# Designing a minibinder against a methyltransferase strand

A phenylalanine juts from a beta strand of the target, a class I SAM-dependent methyltransferase from Verrucomicrobiae. The backbone beside it is open for pairing with a binder strand.

Target sequence: MLKNKVFICDTYHHFELPKNALASLSKALRADGEIILVDFKREEGASSDWIMNHVRAGESVFCREIESAGFEKTASYDILKDNYMVRFRKK

Starting binder, 68 residues: QDSDWKLRDEDASKIQSVDFSDSIVITPPKGASKEALEALEKFLGKDVSEIDLKDLLAFLSARSSRNQ

Predicted structure:
């Protein structure tokens, strides 16, 4: 029933109400549960027009939103070309 | 529905969620990108059974296939 991990793959940028979504996910996670975020790198001047028009913010903003919802960043992985991967645990 | 984790209606139309073992995978409806599948394979392979991981990756690949 309660989950150990939630992987959010190429979808977080669609969350129009991220606080509500994160609260719901937090309830589904164990006390030491984790979120693993995989989403598109977004840098003005470097990213494609598609990214700039469809992805509402970059890694730093999304990490800040998740941390504000009661999570703590525990690792960042530089293993993907067009995406980033960041790991959070419930506080 | 105390154990249900569903997202709000306005977010749900843009995502797909799949329960696997004690993990949840949230992807676009047409499936995960190649990079996201690669990350899932490498990361999930440490935490779930080999059979469950293979089934999940096959499901996600089929939905993200060349058909869309």
């Amino acid at each position: 029933m309660l989950k150990n991990k939630v992987f959010i793959c190429d979808t977080y940028h669609h969350f129009e109400l991220p606080k509500n979504a994160l609260a719901s996910l937090s309830k589904a996670l164990r006390a030491d549960g984790e979120i693993i975020l995989v989403d598109f790198k977004r840098e003005e001047g470097a990213s494609s027009d598609w990214i700039m028009n469809h992805v509402r913010a970059g890694e730093s903003v999304f990490c800040r939103e998740i941390e504000s919802a009661g999570f703590e960043k525990t690792a960042s992985y530089d293993i993907l070309k067009d995406n980033y991967m960041v790991r959070f645990r419930k506080k | 529905q105390d154990s249900d984790w569903k997202l709000r209606d306005e977010d749900a139309s843009k995502i797909q969620s799949v329960d696997f073992s004690d993990s949840i995978v949230i992807t676009p409806p047409k499936g995960a990108s190649k990079e996201a599948l690669e990350a899932l394979e490498k990361f999930l392979g440490k935490d779930v059974s080999e059979i469950d991981l293979k089934d999940l990756l096959a499901f996600l690949s089929a939905r993200s296939s060349r058909n869309q």

That phenylalanine is target F7. Binder I24 and I26 pair with its strand, the binder's first helix lies near target F15 and A21, and its second helix reaches target L80 and M85. Every structure and outcome here comes from computation, with no affinity measured. Each candidate makes several swaps in the current lead, initially the starting binder.

## The paired strand and its flanking helices

What happens with I24Y, I26V, T27N and A36K? Predicted affinity falls, and no reliable pose emerges. In the lead, I24 packs against target K3 and V6, and I26 against target I8, T11 and L25, while T27 and A36 only graze target C9 and its neighbours. Tyrosine may crowd the paired strands, but any of the swaps could be responsible.

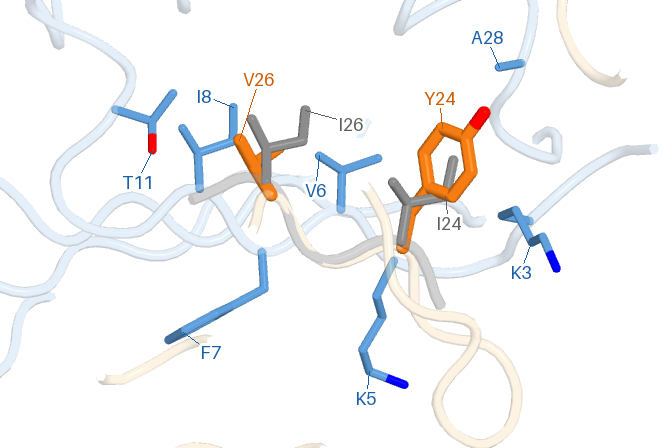
Binder swaps I26V and I24Y near target V6, F7 and I8, with old side chains gray, new ones orange and target residues blue. Throughout, dashed lines are the polar contacts of just the one model drawn; the text follows the consensus of the predictions, so the two can differ.

How do L7W and D19W fare? The candidate scores below the lead and cannot be placed with confidence. Binder L7, in the first helix, rests on target F15 and A21, while D19 merely brushes target K3. Tryptophan may be too bulky for the space leucine fills.

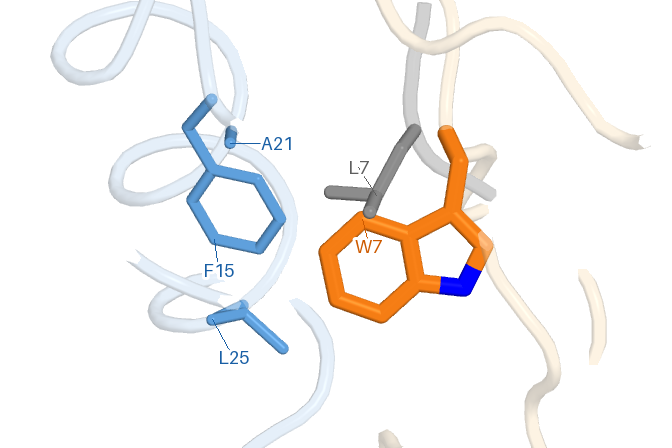
Binder swap L7W beside target F15, A21 and L25.

What about L40G and F43V in the second helix? The modelled interface deteriorates, leaving the pose uncertain. Binder L40 covers target F7 and C9, and F43 meets target Y77, M85 and R87. Both swaps remove hydrophobic surface, and glycine may also loosen the helix.

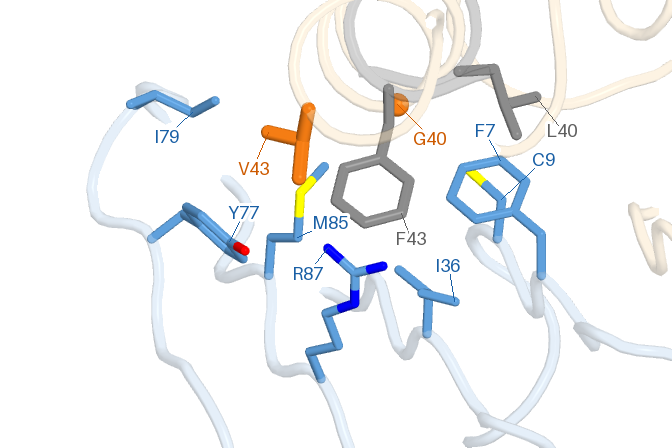
Binder swaps F43V and L40G near target F7, C9, Y77 and M85.

Where do D9L and S23W take the design? Predicted affinity rises, and this candidate becomes the current lead. Binder S23, on the paired strand, touched only target F7, whereas tryptophan spreads across target K5, F7 and I36. In the first helix, L9 just reaches target F15, where aspartate had no steady contact. The broad indole ring is the likelier contributor, although neither swap is tested alone.

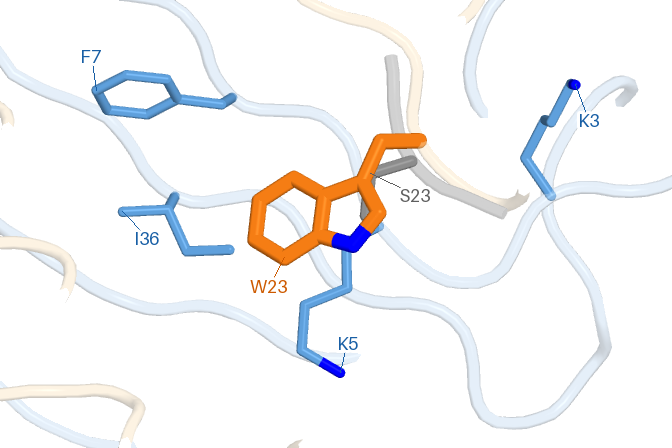
Binder swap S23W with target K3, K5, F7 and I36.

## The loops and the second helix

What follows from E10Y and E35N? They bring a predicted loss. Tyrosine removes the like-charge pairing of the binder's loop residue E10 with target E16, but finds no lasting contact. N35, which replaces a glutamate skimming target L80, hydrogen-bonds to target N83. Meanwhile binder W5 and L7 lose target A28 and A21 respectively, which may outweigh the new bond.

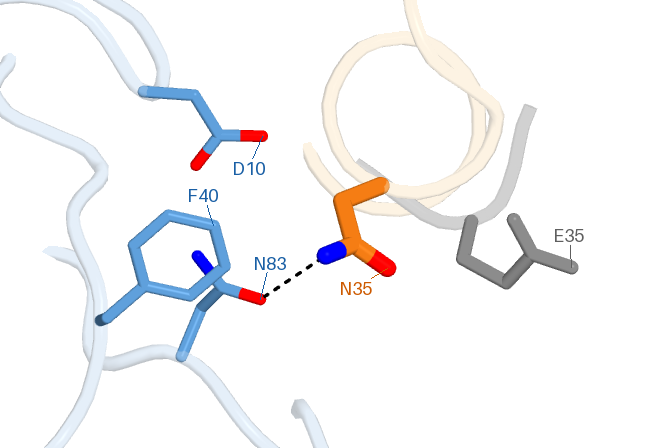
Binder swap E35N near target D10, F40 and N83, with the old binder laid onto the new pose.

How does the binder respond to S21T, D22Y and I24M? Predicted affinity falls sharply, with no dependable pose. In the lead, S21 hydrogen-bonds to target K3, D22 forms a salt bridge with target R30, and I24 packs on target K3, V6 and L25. Tyrosine gives up the charge, and methionine lacks the beta branching that suits a strand, so either could unsettle the pairing.

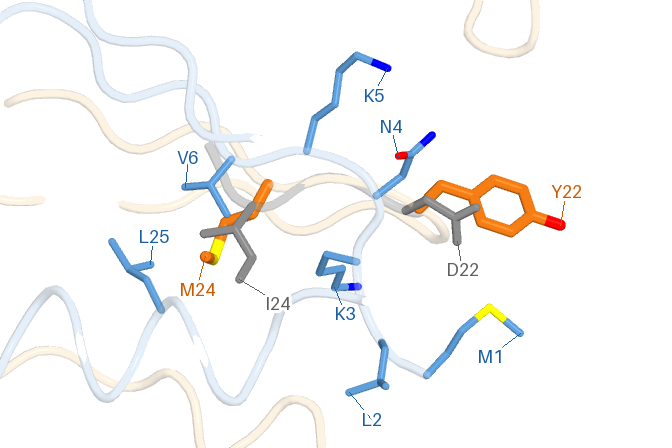
Binder swaps I24M and D22Y near target K3, N4, V6 and L25.

What do L9Q and A39L do? The modelled interface deteriorates and the pose shifts. Binder A39, in the second helix, nestles against target I79, L80 and M85, but leucine holds none of these contacts. Q9 also loses the light touch on target F15. The space at position 39 may suit only a small side chain.

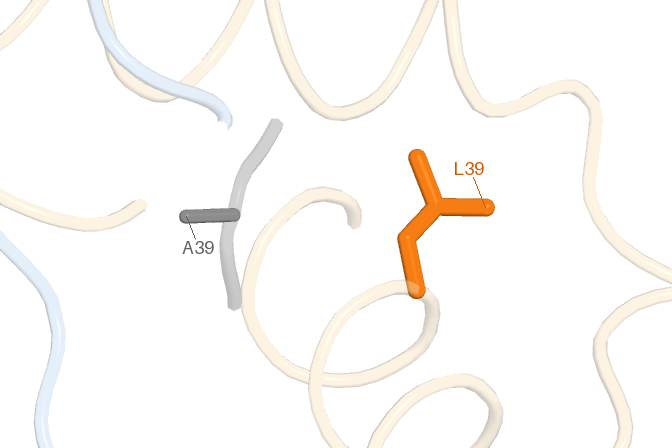
Binder swap A39L, with the old binder laid onto the new pose and no target residue close enough to draw.

And E35S with L40E? The predicted loss is large, and the binder's placement becomes unreliable. Binder E35 hardly reaches target L80, but L40 now sits on target F7 and M85. Burying a carboxylate against those nonpolar residues is probably costly.

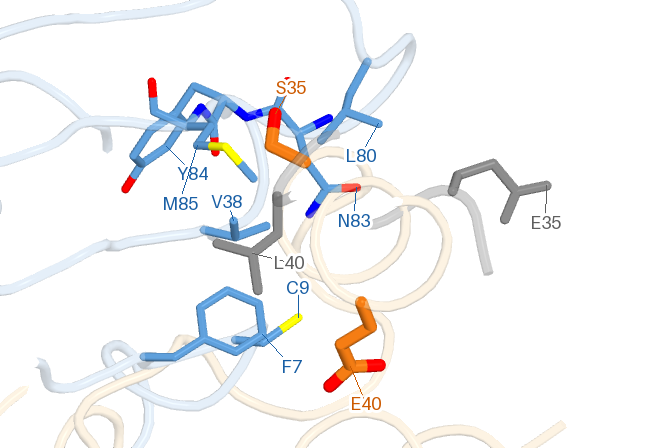
Binder swaps E35S and L40E near target F7, L80 and M85, with the variant laid onto the earlier pose.

How do D19N and A39K compare with the lead? They score below it, in a shifted pose. The binder's first strand loses the salt bridge from D19 to target K3, which neutral asparagine cannot make. K39, like leucine before it, keeps none of alanine's packing, again suggesting limited room.

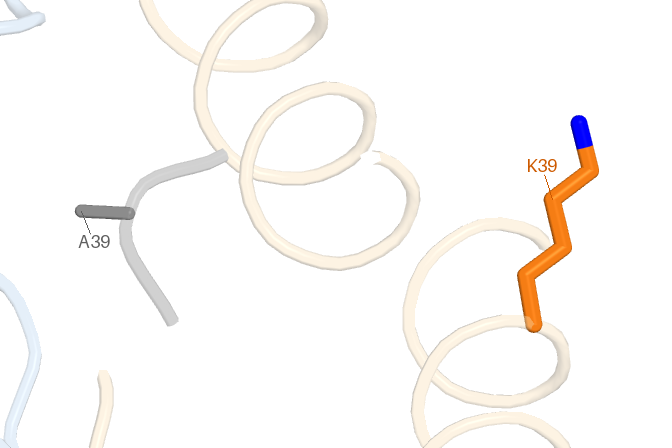
Binder swap A39K, with the old binder laid onto the new pose and no target residue close enough to draw.

What comes of L7N and D22H? Predicted affinity falls. Polar asparagine abandons the patch that binder L7 covered on target F15, A21 and L25. H22 keeps the backbone bonds to target N4 and K5 and packs on target M1 and N4, but loses the salt bridge to target R30. The added packing apparently does not repay these losses.

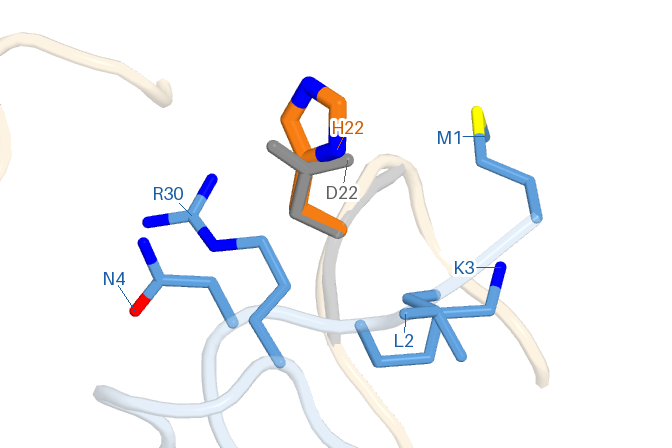
Binder swap D22H beside target M1, N4 and R30.

Where do P28E, K42L and L44F leave the design? The result is a predicted loss. Just past the paired strand, binder P28 packed on target D10 and T11, which glutamate only skims, perhaps repelled by the aspartate. In the second helix, L42 drops lysine's contacts with target Y77 and I79. F44 keeps target I36 and R87 and adds M85, while binder L60 loses target F7.

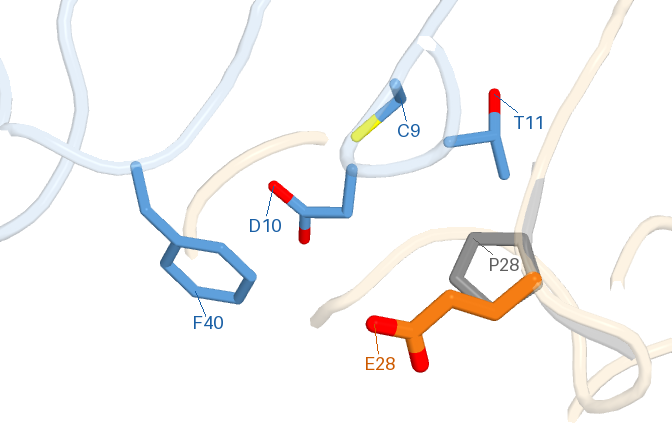
Binder swap P28E near target C9, D10 and T11.

## Around target F7 and the helical face

What is the effect of S3V, I26V and A36L? The modelled interface improves, with a shift in pose, and this candidate becomes the current lead. Binder A36 made only glancing contacts, whereas leucine packs on target F7, C9, V38 and L80. Near the binder's N terminus, V3 finds target S24 and L25, where serine had no steady partner.

V26 keeps the strand's backbone bonds to target F7 and C9 and its packing on I8, but gives up target T11, F15 and L25. I26V also appeared in a lower-scoring candidate, so the gain plausibly comes from the new hydrophobic packing at the other positions.

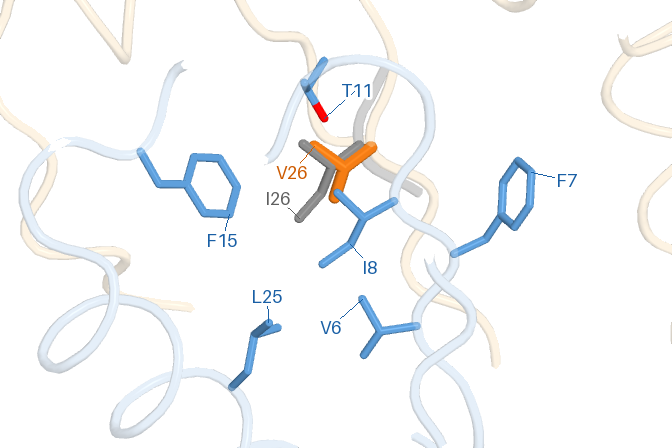
Binder swap I26V with target F7, I8, T11, F15 and L25.

How do D2P, W5D, K14V and T27I turn out? They give a predicted gain and are carried forward as the current lead. On the paired strand, I27 packs on target F7, where threonine touched target C9. V14 keeps lysine's contact with target H14, and position 2 stays unengaged.

Surprisingly, D5 surrenders tryptophan's packing on target F15, A21 and L25. Binder E10, however, now packs on target F15 and hydrogen-bonds to the backbone of target E16 and L17. That rearrangement may compensate, though no single swap can take the credit.

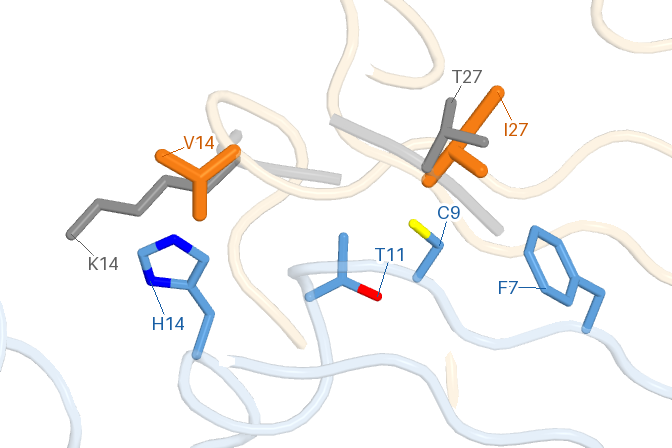
Binder swaps T27I and K14V with target F7, C9, T11 and H14.

What happens with I24L, L36F, A39R and L60I? The candidate scores far below the lead and has no trustworthy pose. In the lead, I24 fits against target K3, V6 and L25, L36 and the third helix's L60 touch target F7, and A39 meets target I79 and L80. Even modest changes of shape may disturb this packing, and arginine is another large residue at position 39.

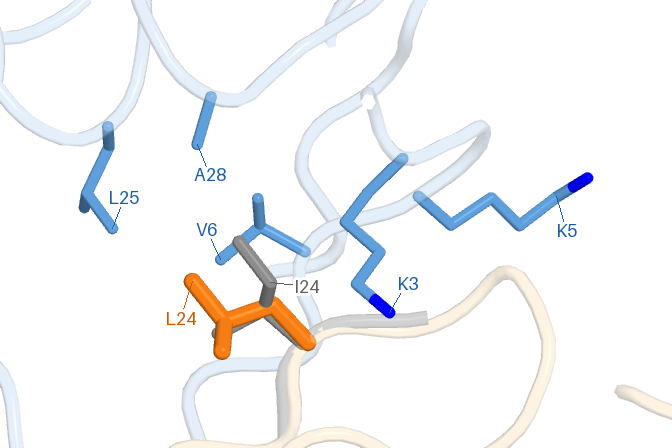
Binder swap I24L near target K3, V6 and L25.

What about D22L, V25T, A39W and F43Y? The modelled interface deteriorates badly, and no convincing pose remains. Leucine cannot replace binder D22's salt bridge to target R30, and tryptophan probably overfills alanine's place. Tyrosine adds a hydroxyl where F43 packs on target Y77 and I79, while V25 had only grazed target F7.

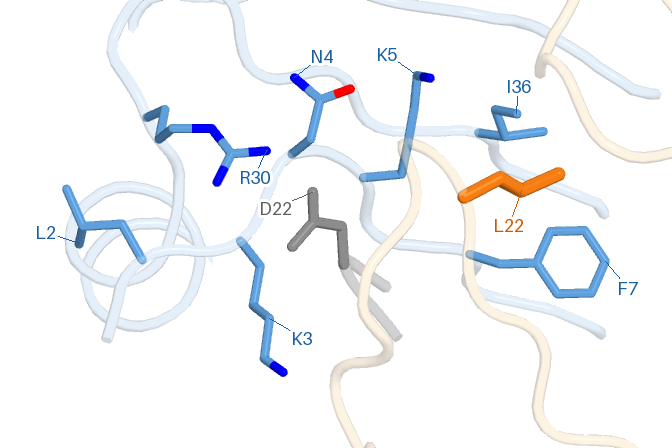
Binder swap D22L near target N4, K5 and R30, with the variant laid onto the earlier pose.

How do S21G, K42G and A62K fare? Predicted affinity falls steeply. G21 keeps serine's backbone bond to target K3, and binder positions 42 and 62 have no steady contact before or after. Binder E10 loses its bond to target L17, but the contacts hardly explain so large a drop. The glycines may make the binder too flexible.

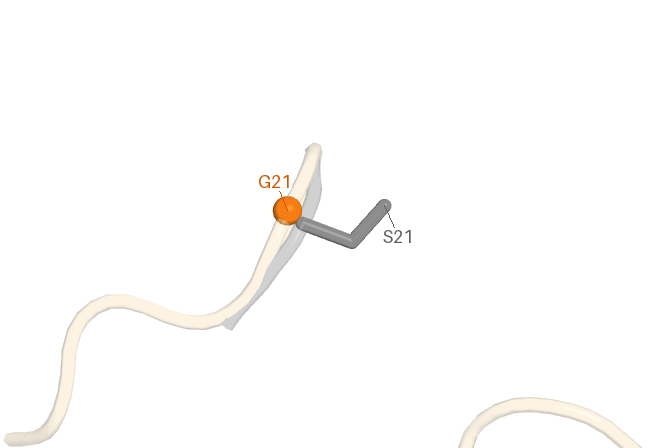
Binder swap S21G, with no target residue close enough to draw.

## What this target wants from a binder

The best design carries D2P, S3V, W5D, D9L, K14V, S23W, I26V, T27I and A36L. It scores far above the start, and its interface is predicted with confidence.

Final binder: QPVDDKLRLEDASVIQSVDFSDWIVVIPPKGASKELLEALEKFLGKDVSEIDLKDLLAFLSARSSRNQ

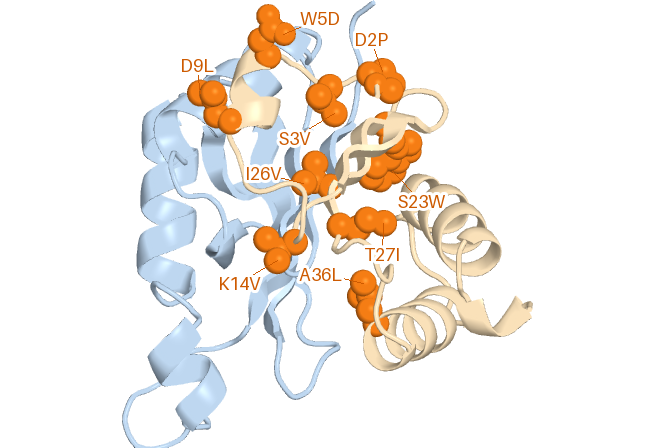
The final complex, with the target pale blue, the binder pale orange and side chains that differ from the start as orange spheres.

The predictions favor a binder strand paired through positions 22, 24 and 26 with the target backbone from N4 to C9, with beta-branched side chains at 24 and 26. They favor a hydrophobic cover over target F7, here supplied by binder W23, I27, L36, L56 and L60. The second helix does best with a small A39 against target I79 and L80, and nonpolar L40 and F43 against target M85 and Y77.

At the edges, the favored design keeps acidic D19 and D22 opposite target K3 and R30, E10 bonded to the backbone of target E16 and L17, and P28 against target D10 and T11.

The predictions argue against bulk at binder position 39, charge at 40, replacing I24 or D22, and glycine at 21 or in the second helix. Since the swaps always come in groups, each of these preferences is an inference.